Scientist: The target is an ABC transporter domain-containing protein from Chloroflexota, possibly a single domain: MDLREANLAQVRARIGLVTQEVNIFHASVRDNLTLFDDGVPDERIMAVLETLGLVAWLRELPCGLDTPLLPGGAGLSAGQAQVLACARILLRDPDLVILDEASSRLDPATDRLVQTALGRLLDGRTGIIVAHRLDTIAYADDILVMEDGQVREYGSRFALAADPNSRFAGLLRVATEEVTL

The starting minibinder is: MSEDDSIILLKLSPSVSPDEIAAALSQAFSLETLEKMAEFLEERSDSERARRLARLVEGALEIKRRQ

This is the structural model for those sequences.
Amino acid sequence: MDLREANLAQVRARIGLVTQEVNIFHASVRDNLTLFDDGVPDERIMAVLETLGLVAWLRELPCGLDTPLLPGGAGLSAGQAQVLACARILLRDPDLVILDEASSRLDPATDRLVQTALGRLLDGRTGIIVAHRLDTIAYADDILVMEDGQVREYGSRFALAADPNSRFAGLLRVATEEVTL
Amino acid sequence: MSEDDSIILLKLSPSVSPDEIAAALSQAFSLETLEKMAEFLEERSDSERARRLARLVEGALEIKRRQ
């Protein structure tokens, strides 16, 4: 057996993945967060939710942690499912997070909740983020721009933002002009 | 996952090993996308930042091609 293949399994156990599609089981919020691990005390669940800014969200649910969820997340918005995924991932304390940011339109309150949770999940961790929103950019050290299925640009966030000829600076200017006009 | 028009953000902590980052890149991106990254970064070999990412991408390609 190749030692790198055995090491890969251990490494992948330390990687958290947040995708646009979130697997939700027909079970309580508690069970969906802990993935049926009875050894996770509620105090730890609540600490994670507090870190992510999700306590108010939990309190809006009819039965809090005991609120039942439908299979496949039926009845949850895409944003609600994503915040649940963030909490699930943070409970496992990963070294690195892969995040495919949802591009679907969300109501402003849900959108703010998602962005807050993502920012707090990434704090202190390595992140690989496929971003569709400029708000998320503030968390990055490096930017890689894809256009027409090709890599067009790579560099530090600071250097690219400061270079008026960079594609990244151009994207920032367009976003800023739309807001100010 | 479609990367046709996207911004890929990297936050690379020094506490995470190159093997972990390569594994994550392999998980996050298709073989085709990783190959495009490698080709692009090879043309930028005068930058230490680009050389570092290129090594990570090559590690990811090695993992992907074994699958």

Colleague: Every structure and binding effect we discuss is computed, not measured.

Scientist: Binder F40 lies against target V151, R152 and E153. How does F40->Y alter predicted recognition?

Colleague: It is essentially unchanged. Tyrosine keeps those contacts and hydrogen-bonds to the target's Y154 backbone, without evident benefit. The starting design remains our reference.

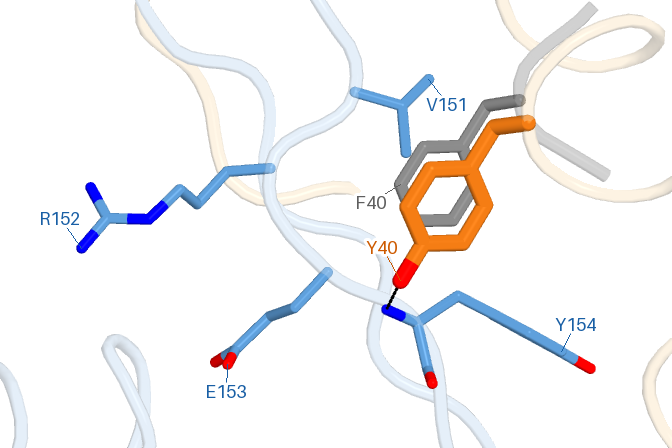
F40->Y beside target V151 to Y154, with the old side chain gray, the new one orange and the target blue. Here and below, any dashes link polar atoms that lie close in one sampled model; a bond that most other predictions lack is treated as absent in the text.

Scientist: Binder I7 pairs backbones with target A131 and touches L171. Does I7->L improve or worsen predicted binding?

Colleague: Neither. Leucine keeps the pairing and meets target V145 and F168 instead, apparently an even hydrophobic trade.

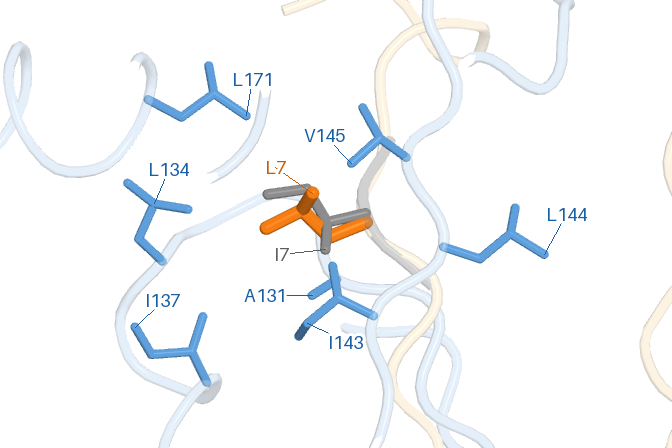
I7->L among target A131, V145 and L171.

Scientist: Binder S6 pairs backbones with target M146, and binder L10 with D141 and D142 while touching I128. True or false: S6->D + L10->I costs predicted binding.

Colleague: True. The pairing survives and aspartate meets target V130, but isoleucine loses the side-chain contacts with I128 and D142. That may matter, though neither change is isolated.

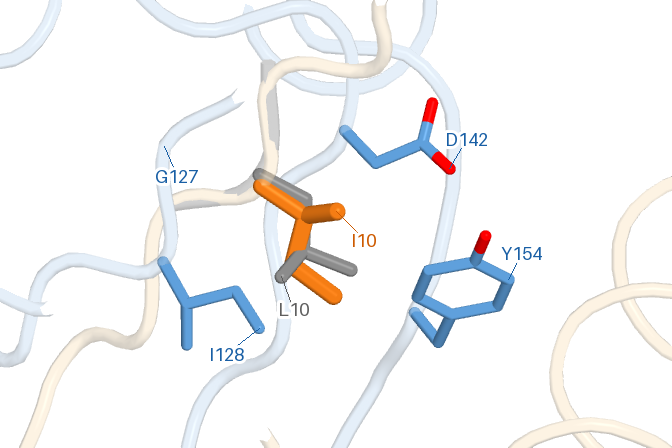
L10->I near target I128 and D142.

Scientist: Binder R49 salt-bridges target D142 and lies along Y154 to S156. Is S6->V + R49->Q, also replacing that backbone-paired serine, predicted to bind better?

Colleague: No, worse. Valine keeps the pairing, while glutamine offers D142 a neutral hydrogen bond and loses G155 and S156. The missing charge is a plausible cause, but valine may contribute.

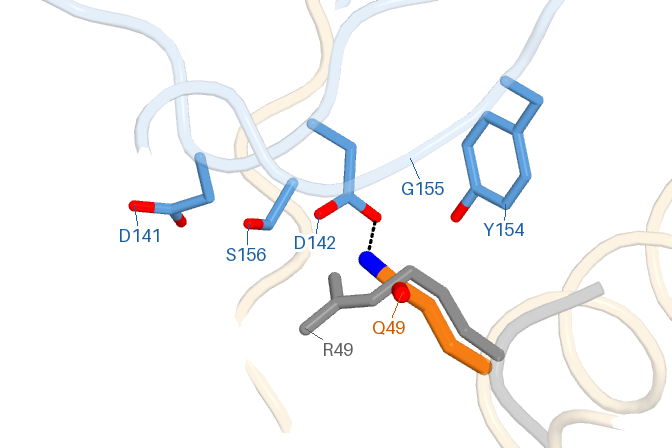
R49->Q beside target D142 and Y154.

Scientist: Binder D4 makes backbone bonds with target D148 and G149, and binder F40 covers V151 to E153. How does D4->E + F40->Y alter predicted recognition?

Colleague: Hardly at all. Glutamate adds a backbone bond to target E147 and tyrosine again reaches Y154, so extra hydrogen bonds need not help.

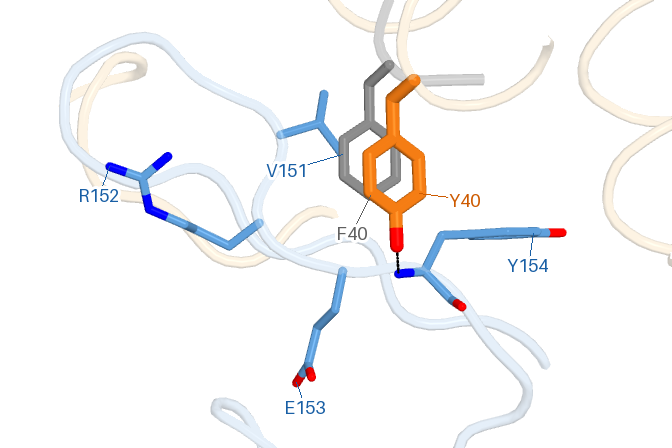
F40->Y against target V151 to Y154.

Scientist: Does R49->M alone, at the binder's salt bridge to target D142, improve or worsen predicted binding?

Colleague: It worsens it greatly, leaving no reliable placement for the binder. Methionine is long but uncharged, so this round and the glutamine one both suggest that D142 needs a positive partner here.

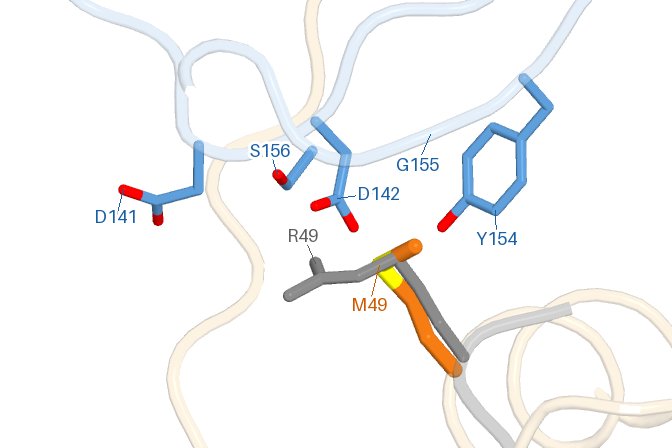
R49->M with target D142 and Y154 to S156.

Scientist: A24, in the binder's first helix, rests against target L96 and I98. True or false: A24->G costs predicted binding.

Colleague: False; it gains, and becomes the reference. Glycine only grazes target I15, L96, I98 and I128. Removing the methyl may let the helix settle more comfortably, though the contacts don't establish that.

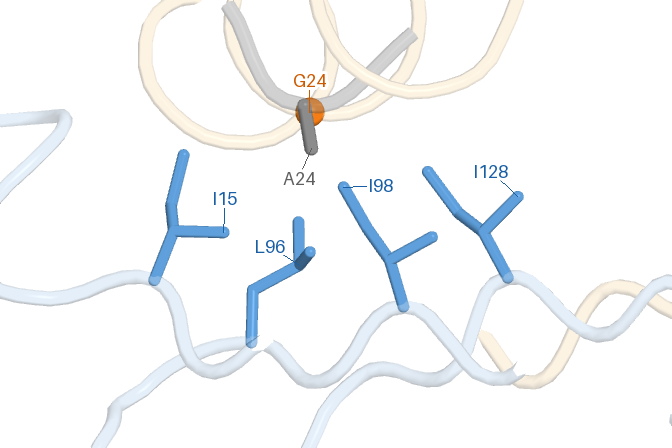
A24->G facing target I15, L96, I98 and I128.

Scientist: Binder D5 hydrogen-bonds to target D148's backbone, close to its like charge. Is D5->V + G24->N, also replacing that lightly touching glycine, predicted to bind better?

Colleague: No, far worse. Valine trades the bond for contact with target E147 and L171. Asparagine meets L96 and bonds to T126, while binder K11 loses its bonds to target L122 and R125. Crowding at position 24 could be responsible, but so could the valine.

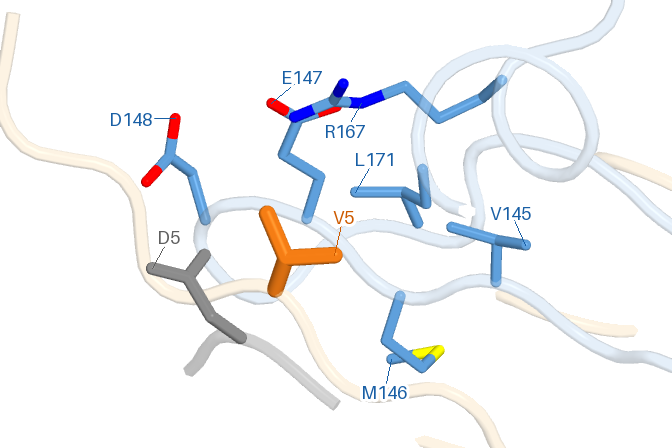
D5->V near target E147, D148 and L171.

Scientist: Binder L9 pairs backbones with target I129 and nestles against A131, T136, I137 and A140. Binder L10 touches I128 and D142. How does L9->G + L10->F alter predicted recognition?

Colleague: It improves, giving a new reference that also keeps G24. Glycine retains only the backbone pairing, phenylalanine additionally reaches target L144, and binder I7 gains L134 and I137. Perhaps the vacated space lets I7 settle in while the ring covers more hydrophobic surface. Neither change can take the credit alone.

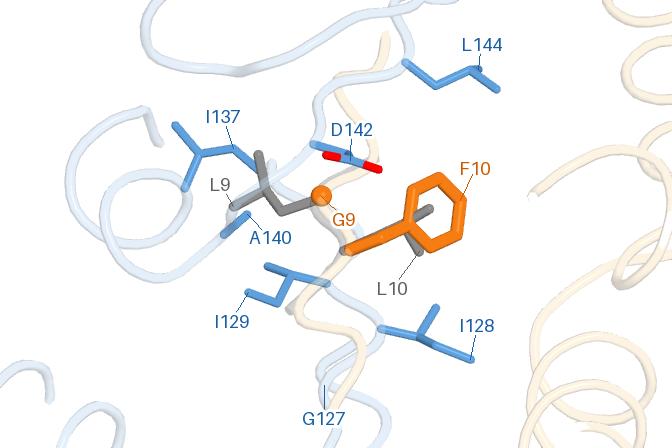
L9->G + L10->F among target I128, I129, I137 and L144.

Scientist: Binder S6 still pairs with target M146. Does S6->A improve or worsen predicted binding?

Colleague: Neither; it looks neutral. Alanine keeps the backbone bond, so the hydroxyl seems dispensable.

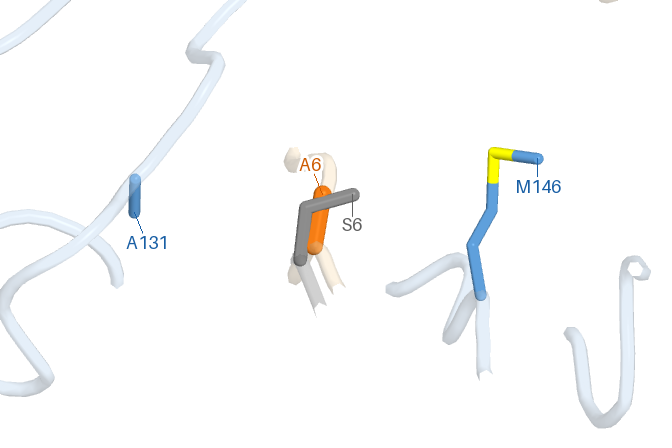
S6->A beside target A131 and M146.

Scientist: Binder E3 has no lasting contact, and binder Q27 touches target I98. True or false: E3->Y + Q27->M costs predicted binding.

Colleague: False; binding is retained. Tyrosine finds target V130, and methionine adds R12 and I15. The contacts don't explain why this brings no gain.

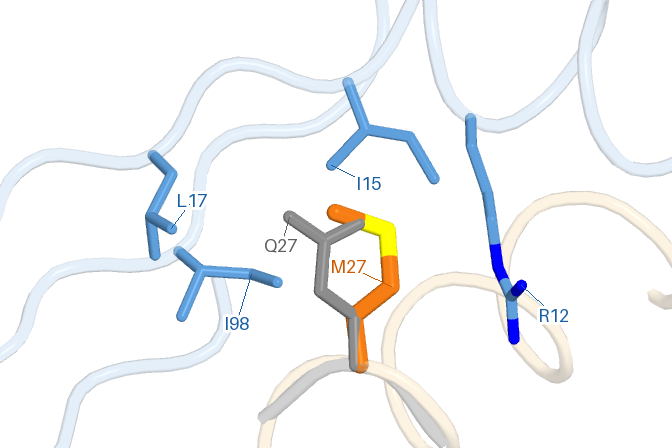
Q27->M near target R12, I15 and I98.

Scientist: Is E3->Y + S6->A, changing the binder's free glutamate and its serine paired with target M146, predicted to bind better?

Colleague: No, comparably. The pairing holds, and tyrosine touches target V130 and bonds to D100. Binder M1 leaves target H132, perhaps offsetting that.

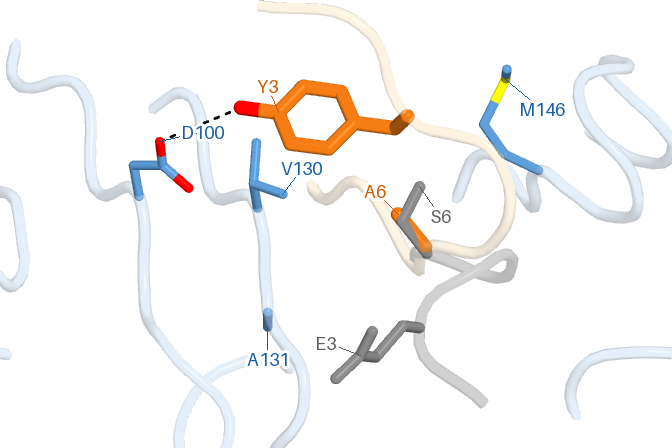
E3->Y + S6->A near target D100, V130 and M146.

Scientist: In the reference, binder D4 only brushes target M146 to G149. How does D4->P alter predicted recognition?

Colleague: It stays about level. Proline makes no persistent contact and binder M1 again leaves target H132, suggesting this tail contributes little.

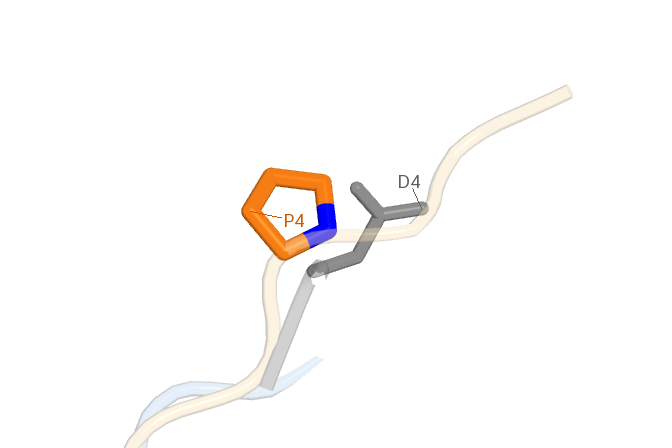
D4->P, with no target residue close enough to draw.

Scientist: Binder I7 now sits among target L134, I137, I143, F168 and L171. Does I7->V improve or worsen predicted binding?

Colleague: Neither. Valine loses L171 but keeps the rest and the A131 backbone bond, which apparently suffices.

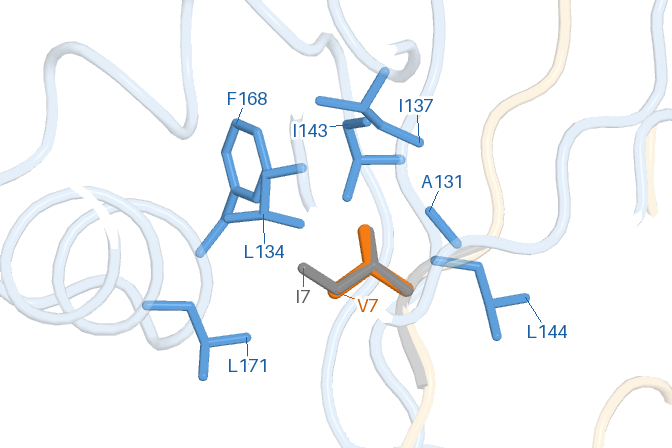
I7->V among target L134, I137, I143, F168 and L171.

Scientist: True or false: E3->Y alone, at that unengaged binder position, costs predicted binding.

Colleague: False; it holds steady. Here tyrosine merely skims target M146. Its shifting contacts across rounds suggest it has no settled site.

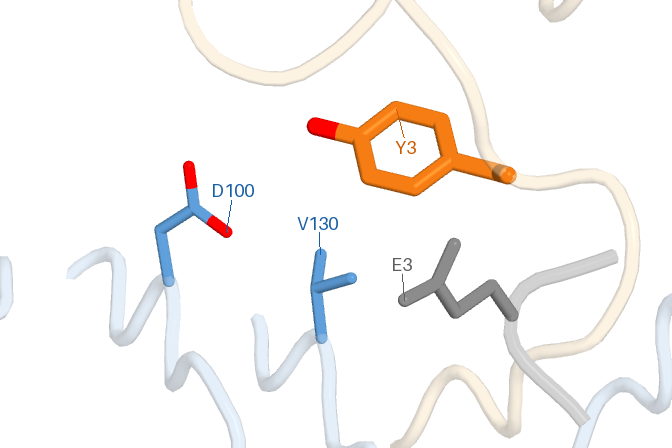
E3->Y with target D100 and V130, the old binder overlaid on the new pose.

Scientist: Binder D5 still bonds to target D148's backbone near its negative charge. Is D5->N predicted to bind better?

Colleague: No, about equally. Asparagine keeps the bond and removes the like-charge pairing, while binder M1 leaves target H132. Any repulsion was probably minor.

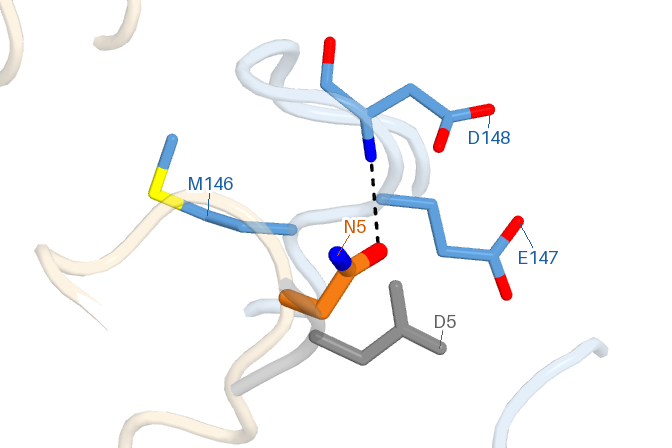
D5->N beside target M146 to D148.

Scientist: Binder I7 occupies its hydrophobic pocket, and binder E20 touches target V11 and the like-charged D95. How does I7->V + E20->I alter predicted recognition?

Colleague: Very little. Valine again loses target L171, while isoleucine sheds the charge and adds R14 and L96. Valine alone is neutral, so position 20 seems tolerant too.

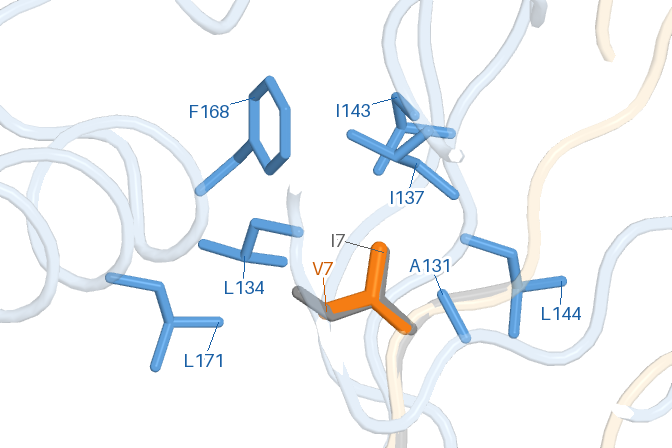
I7->V near target L134, I137, F168 and L171.

Scientist: Binder S6 pairs with target M146, and binder D19 grazes target V11. Does S6->L + D19->W improve or worsen predicted binding?

Colleague: Neither. Leucine lies against target V130 and M146, and tryptophan against L8 and V11. Binder I7 loses target I143 and binder E20 loses D95, possibly cancelling any benefit.

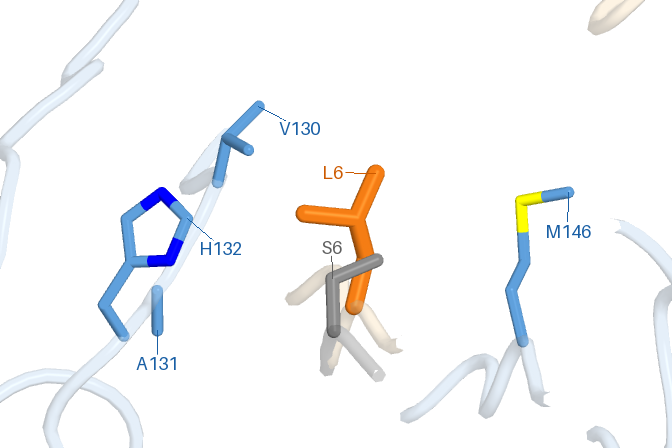
S6->L beside target V130 and M146.

Scientist: Which design comes out best, and what does this target want?

Colleague: The best carries A24->G + L9->G + L10->F, and is predicted to bind better than the start, with a confidently modelled interface: MSEDDSIIGFKLSPSVSPDEIAAGLSQAFSLETLEKMAEFLEERSDSERARRLARLVEGALEIKRRQ

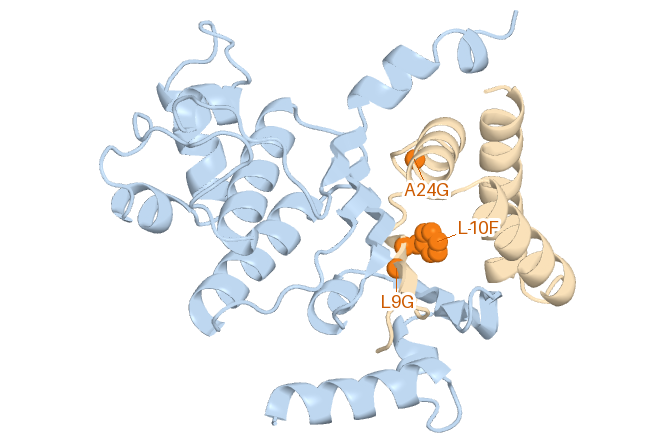
The final complex, target pale blue and binder pale orange, with changed side chains as orange spheres.

Colleague: The predictions favor a binder strand, residues 6 to 11, that pairs backbones with target G127 to A131 on one side and D141 to M146 on the other. Binder position 7 suits an aliphatic side chain, with isoleucine, valine and, on the starting design, leucine all tolerated. Glycine at 9 and phenylalanine at 10 are favored as a pair.

On the binder's helices, the predictions favor glycine at 24, facing target L96 and I98, an aromatic at 40 over target V151 to E153, and especially arginine at 49 against target D142. Avoid neutralizing that arginine. Be wary of S6->D + L10->I and particularly D5->V + G24->N, although the blame within each pair is unresolved. Extra contacts from binder positions 3, 6, 19, 20 and 27 bring no clear predicted gain.